# Design review of a minibinder against group 1 truncated hemoglobin

The target was group 1 truncated hemoglobin from the Terrabacteria group.

Target sequence: MAMAQTLYDRLGGLNAITAVVGDFRDRVARDDRINLKFARTDLARLTKMLIDQVCEATGGPCHYNGRSMKEAHAGMKVTKGEFNALVEDLVATLKQFKVPSAEQEELLAILGPLRSEIVEVDSNEVGTALPDLFQPAPALA

Starting binder sequence: SNYQKAFLLALFIILLLFSPYFIKNPKALEEFLEVFRRKAEEYGTEEARELFRAAEKQADKYRKLQ

The two are predicted to dock like this:
Amino acid sequence: MAMAQTLYDRLGGLNAITAVVGDFRDRVARDDRINLKFARTDLARLTKMLIDQVCEATGGPCHYNGRSMKEAHAGMKVTKGEFNALVEDLVATLKQFKVPSAEQEELLAILGPLRSEIVEVDSNEVGTALPDLFQPAPALA
Amino acid sequence: SNYQKAFLLALFIILLLFSPYFIKNPKALEEFLEVFRRKAEEYGTEEARELFRAAEKQADKYRKLQ
Repeated sequence: MAMAQTLYDRLGGLNAITAVVGDFRDRVARDDRINLKFARTDLARLTKMLIDQVCEATGGPCHYNGRSMKEAHAGMKVTKGEFNALVEDLVATLKQFKVPSAEQEELLAILGPLRSEIVEVDSNEVGTALPDLFQPAPALA
Repeated sequence: SNYQKAFLLALFIILLLFSPYFIKNPKALEEFLEVFRRKAEEYGTEEARELFRAAEKQADKYRKLQ
């Protein structure tokens, strides 16, 4: 008896999802312009959150039970310069996967209106520290 | 192809990361999904269409919260 393949399986399963999310995570981790914002948040935990959500949504065996992403970012005091660095890292991931420039431009246009959801400080400064009073979101299971 | 899957996965990741924005901004959600739909249609593969359908299913969760 053959089981019908899920979208998750046809995309290449966990390996394919992890390749994209992992490349992005690694770029962020080594980018001194933004990596201080993750000093009290484990990037491996964030990566697991994203992978689990994609896995579940595509019919894989994973279950996401974490809190909202807005709760995870509130109070980090991300600057405009730091958001631009994050966008550059995501575009670099797209380039690694040979995504054409037209799609890269479409992504940039999508991210423009979303800037206000993350940027709390209108500054081009990068590499700024988390505030001393920052309270990270509770740990995920 | 690999690049088409990677791009659509990046769009899906954006849908997940910015869920509060899309929940509070129905027009933005529908505009985003239209971009997703258009790219999936342009790519024309079964995987691209199924990724868009998964995005629509995820968006239905947001619509219930609007």

All structures were modeled, and every effect on binding is a computed estimate, untested by experiment.

## The helix faces

The first variant carried L51M in binder helix 3, where Leu51 touched the target's Leu7 and Leu11. With this mutation, the binder was predicted to grip about as tightly as the starting design. Methionine kept the same partners, suggesting that either hydrophobic side chain fitted. The starting design remained the template, the best design so far and the basis for the next variant.

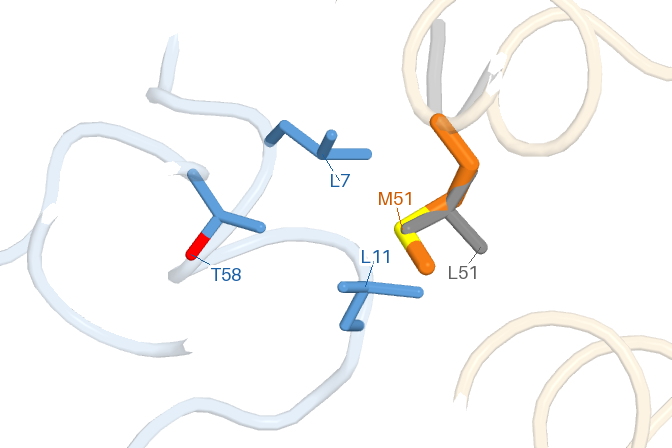
L51M beside target Leu7, Leu11 and Thr58, with the old side chain gray, the new one orange and target residues blue. Each close-up shows one of several predicted models, with close polar atoms joined by dashes; only those that persist from model to model count as bonds in the text.

Next came Y3W in helix 1 and V35R in helix 2. Tyr3 lay against target Lys98, Val99 and Pro100, while Val35 grazed Glu106 and Ile110. Predicted engagement intensified, and this variant became the template. Trp3 also reached target Glu103, and Arg35 formed a salt bridge with Glu106 while leaning on Ile110. Either the broader ring or the charge pairing could have helped.

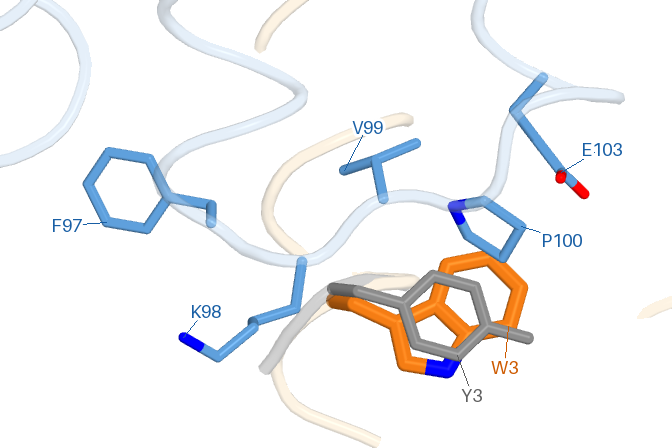
Y3W beside target Lys98, Val99, Pro100 and Glu103.

F7L, L16F and F22L all altered helix 1. Phe7 touched target Leu94, Val99, Glu103 and Glu106; Leu16 met Leu50 and Gln53; Phe22 met Leu114. The modeled grip loosened sharply. Leu7 kept only Val99 and Glu103, Phe16 traded Leu50 for Val54 and Ala57, and Leu22 retained Leu114. The smaller residue at 7 and the loss of Arg35's salt bridge were plausible causes, though no mutation was isolated.

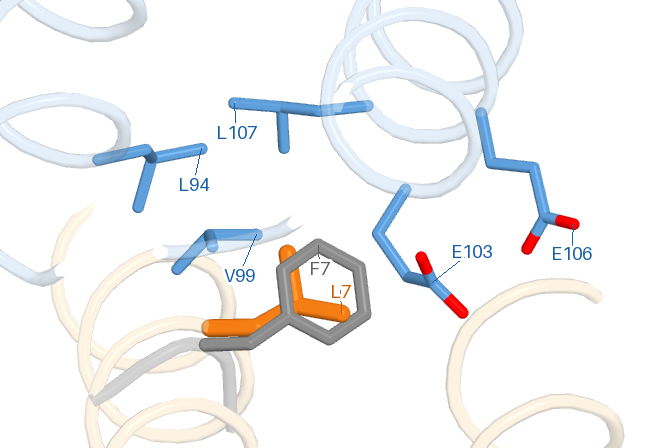
F7L beside target Leu94, Val99, Glu103 and Glu106.

S19A replaced a helix 1 serine that only brushed target Met69 and Lys70. The binder was expected to hold about as tightly as the template, which was retained. Alanine still skimmed Met69, so the hydroxyl apparently contributed little.

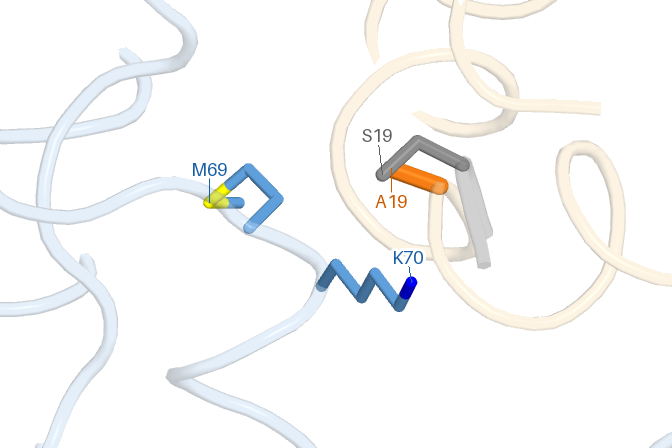
S19A near target Met69 and Lys70.

L9I in helix 1 accompanied L51M and A54V in helix 3. Leu9 grazed target Leu11, Val20 and Val54, Leu51 touched Leu7 and Leu11, and Ala54 hardly reached Ala57. Computed engagement strengthened, and all three mutations entered the template. Ile9 settled against target Ala16, Ile17 and Val20, Met51 against Leu7 and Thr58, and binder Val54 against Ala57. Since L51M alone had been neutral, closer packing by one or both β-branched residues was the likelier explanation.

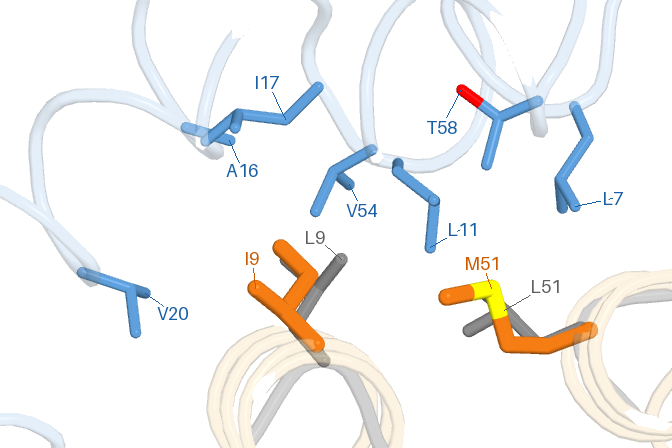
L9I and L51M among target Leu7, Ala16, Ile17, Val20 and Thr58.

## Along helix 1

I9S and L17P replaced Ile9, which touched target Ala16, Ile17 and Val20, and Leu17, which touched Phe24 and Leu46. The predicted grip slackened greatly. Ser9 retained only Ile17, Pro17 met Leu50 and Met69 instead, and binder Lys5 lost its hydrogen bond to target Arg10's backbone. Serine probably gave up hydrophobic burial, and proline, lacking a backbone amide hydrogen, may have disturbed the helix.

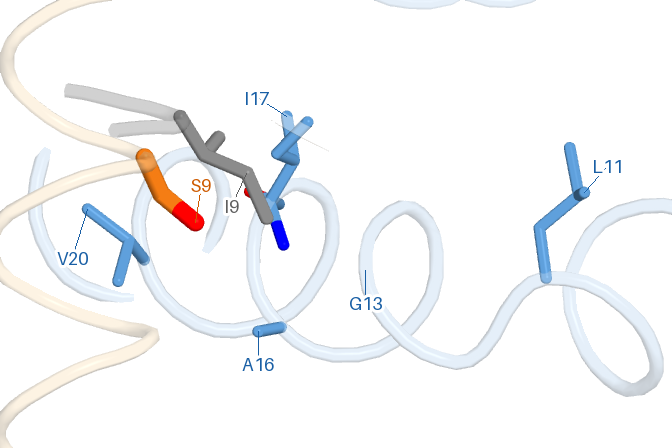
I9S beside target Ala16, Ile17 and Val20.

Another variant combined F7W, F22R and E42N. Phe7 occupied the patch around target Leu94 and Val99, Phe22 touched Leu114, and Glu42 in helix 2 sat near the like-charged Glu103. The binder was predicted to hold more loosely than the template. Trp7 added target Leu107, but Arg22 only skimmed Ile110 and Leu114, and Asn42 made no lasting contact. Placing a charge beside hydrophobic residues may have outweighed any relief of repulsion, or tryptophan may have fitted poorly.

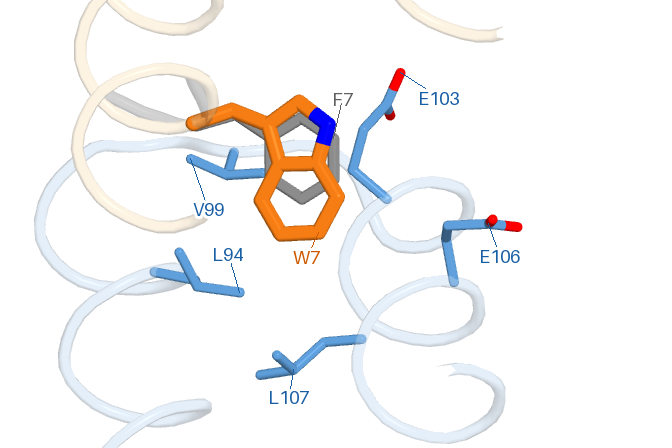
F7W beside target Leu94, Val99, Glu103 and Leu107.

F7I, F12H and F18L replaced the rings lying against target Leu94 and Val99 (Phe7), Val54 and Ala57 (Phe12), and Phe83, Leu111, Leu114 and Ile118 (Phe18). Modeled engagement faded markedly. Ile7 lost Leu94 and Glu106, His12 scarcely reached its partners, and Leu18 kept only Ile118. Arg35's salt bridge also disappeared. Thinner hydrophobic packing along the helix was the likely cost.

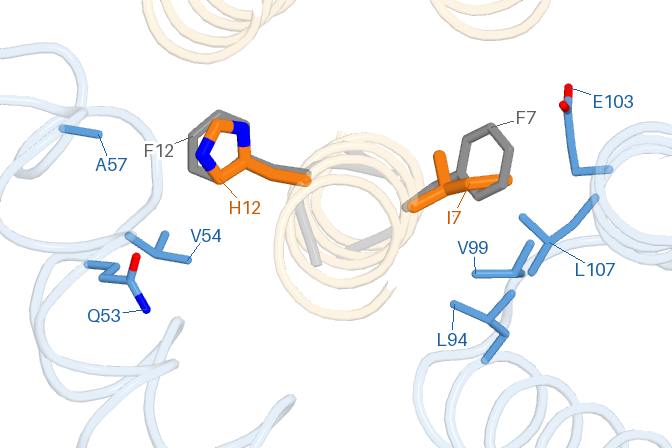
F7I and F12H with target Val54, Ala57, Leu94 and Val99.

W3Y was paired with S19A. Trp3 covered target Lys98, Val99, Pro100 and Glu103, while Ser19 brushed Met69. The computed grip neither tightened nor loosened, and the template stood. Tyr3 kept Val99 and Pro100, and Ala19 had no stable partner. Tyrosine apparently sufficed, pointing toward V35R as the source of the earlier gain with Y3W.

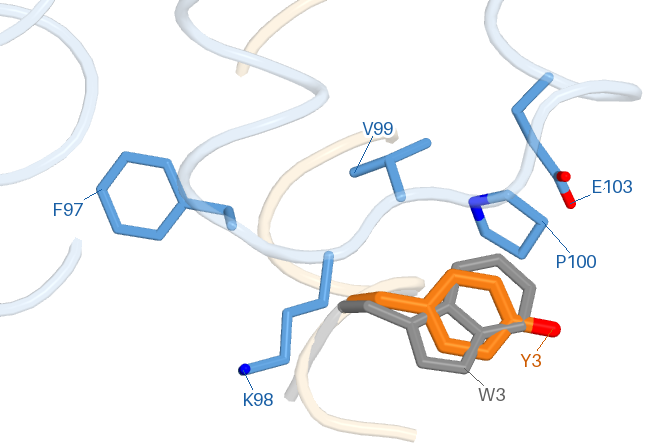
W3Y beside target Lys98, Val99, Pro100 and Glu103.

F7N, L11Y and S19V changed Phe7, on the target's Leu94 and Val99 patch, along with binder Leu11 and Ser19, which grazed target Ile110 and Met69, respectively. The expected hold was weaker than the template's. Tyr11 rested on Ile110 and Val19 found no steady partner, while Asn7 lost Leu94 and Glu106 and Arg35 lost its salt bridge. The added tyrosine contact seemingly could not offset a small polar residue at 7.

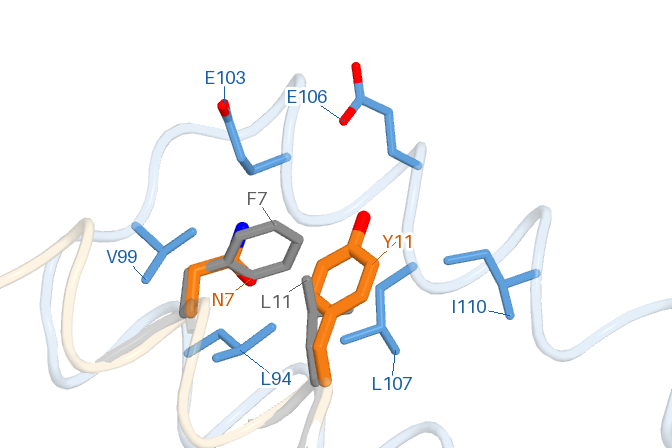
F7N and L11Y with target Leu94, Val99, Glu103 and Ile110.

I14T changed an isoleucine lying against target Leu90, Leu107 and Leu111. Predicted engagement intensified, and Thr14 joined the template. Threonine kept Leu107 and Leu111 but lost Leu90, and binder Phe7 lost target Glu106. The contacts did not explain the gain.

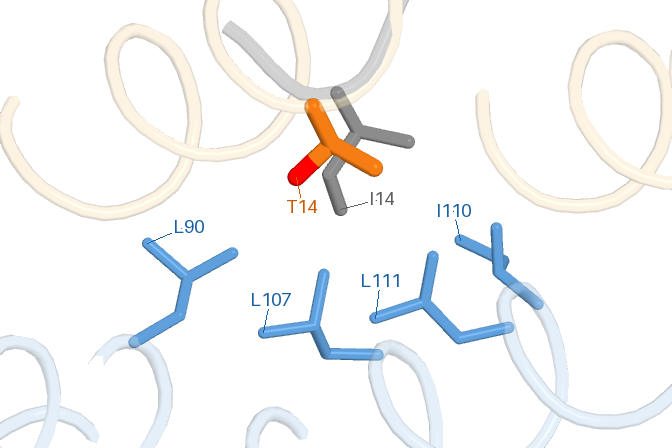
I14T among target Leu90, Leu107, Ile110 and Leu111.

## The charged flanks and neighboring packing

E47D shortened a helix 3 glutamate that touched target Leu7 and Arg10. The modeled grip was essentially unchanged, and the template kept glutamate. Asp47 preserved those contacts and added a salt bridge to Arg10, perhaps of little value because binder Glu50 already paired with that arginine.

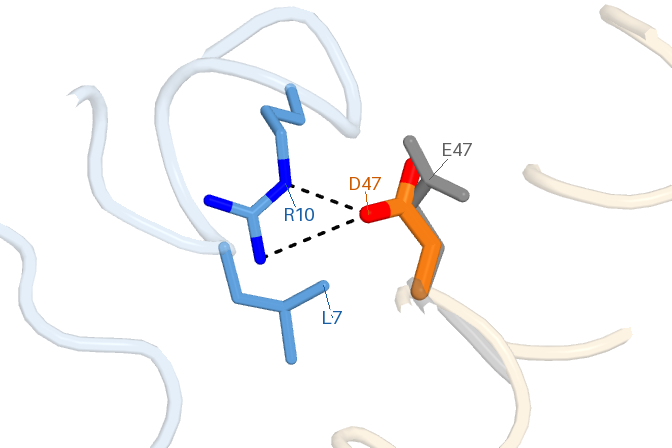
E47D beside target Leu7 and Arg10.

T14I and R35V restored two starting residues. Thr14 touched target Leu107 and Leu111, while Arg35 paired with Glu106 and lay against Ile110. With both reverted, the binder was predicted to grip more loosely than the template. Ile14 regained Leu90, and Val35 kept only Ile110, leaving Glu106 to binder Arg38 and Lys39. The decline agreed with the earlier preference for threonine, though the share owed to Arg35 could not be separated.

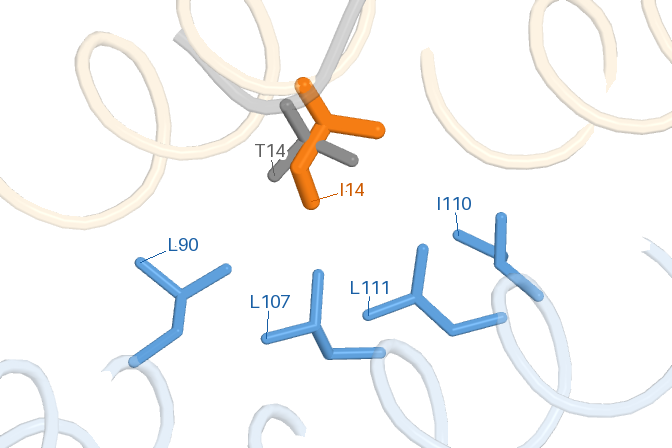
T14I among target Leu90, Leu107, Ile110 and Leu111.

I9G, L16Y and E47D came together. Ile9 contacted target Ala16, Ile17 and Val20; Leu16 met Leu50 and Gln53; Glu47 met Leu7 and Arg10. Computed engagement fell steeply. Gly9 hardly reached Ile17 and binder Lys5 lost its hydrogen bond, although Tyr16 added target Val54 and Asp47 bridged to Arg10. As E47D alone had been neutral, suspicion fell on glycine, which removes packing and destabilizes helices, or on the bulkier tyrosine.

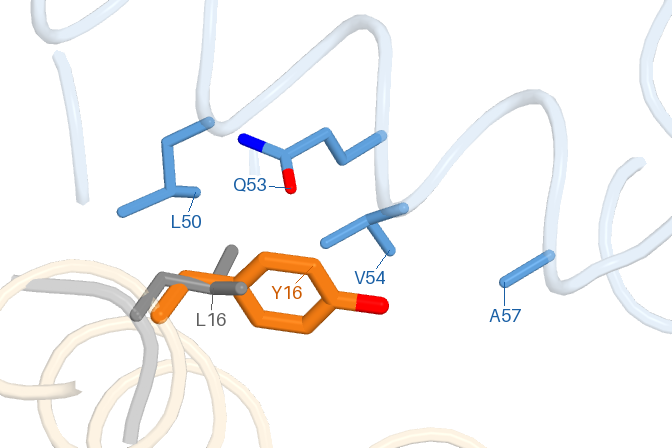
L16Y beside target Leu50, Gln53, Val54 and Ala57.

W3K and L16H replaced Trp3, spread over target Lys98, Val99, Pro100 and Glu103, and Leu16, against Leu50 and Gln53. The predicted grip loosened. Lys3 touched only the like-charged Lys98, while His16 hydrogen-bonded to Gln53 but left Leu50. The new bond probably did not repay the lost nonpolar contact.

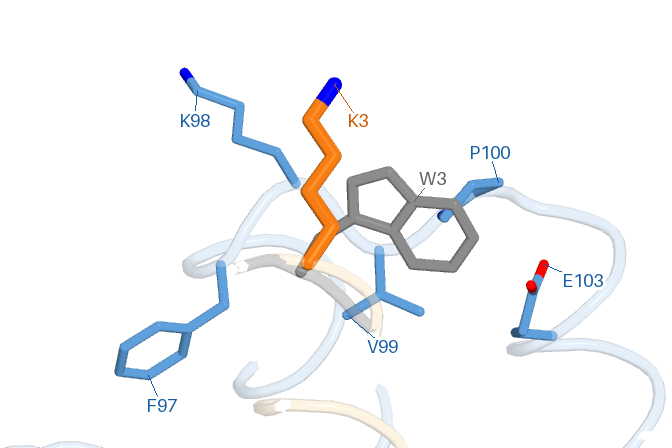
W3K beside target Lys98, Val99, Pro100 and Glu103.

S19G and K39R changed Ser19, which skimmed target Met69, and Lys39 in helix 2, which formed a salt bridge with Glu103. The binder was expected to grip about as tightly as the template, so neither mutation was kept. Gly19 made no lasting contact, and Arg39 bridged to both Glu103 and Glu106. The extra pairing may have been redundant with that of binder Arg35.

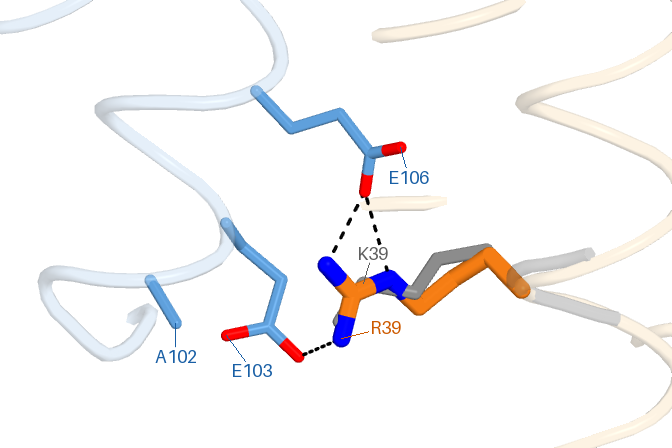
K39R beside target Ala102, Glu103 and Glu106.

## The whole interface

The best design carried Y3W, L9I, I14T, V35R, L51M and A54V. It was predicted to bind far better than the starting design, and its interface was modeled with confidence.

Final binder sequence: SNWQKAFLIALFITLLLFSPYFIKNPKALEEFLERFRRKAEEYGTEEAREMFRVAEKQADKYRKLQ

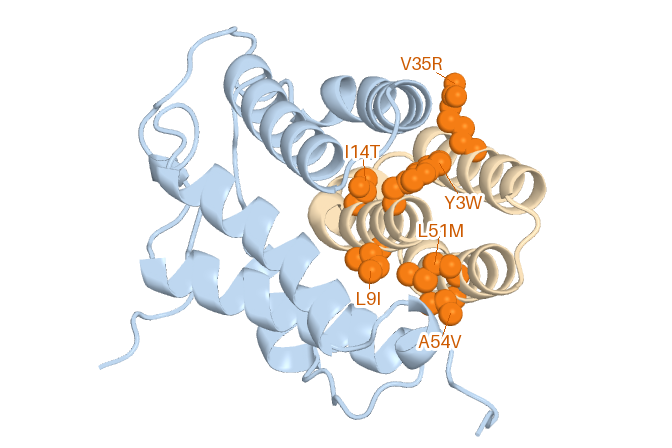
The final complex, with the target pale blue, the binder pale orange and side chains that differ from the start as orange spheres.

The predictions favored a largely hydrophobic helix 1: tryptophan or tyrosine at 3 over target Val99 and Pro100, phenylalanine at 7 beside Leu94, and isoleucine at 9 against Ala16, Ile17 and Val20. They also favored retaining binder Phe12, Leu16, Leu17, Phe18 and Phe22, although all these preferences came from combined mutations. At 14, threonine outperformed isoleucine in isolation, despite its nonpolar neighbors.

On the flanks, the favored design placed positive Arg35 and Lys39 opposite target Glu106 and Glu103, acidic Glu50 opposite Arg10, and hydrophobic side chains at 51 and 54. Position 19 tolerated alanine or glycine, and further salt bridges to already paired target residues brought no evident gain. The models argued against combinations that replaced Phe7 or Leu16, shrank Ile9, put proline at 17, or placed positive charges at 3 or 22.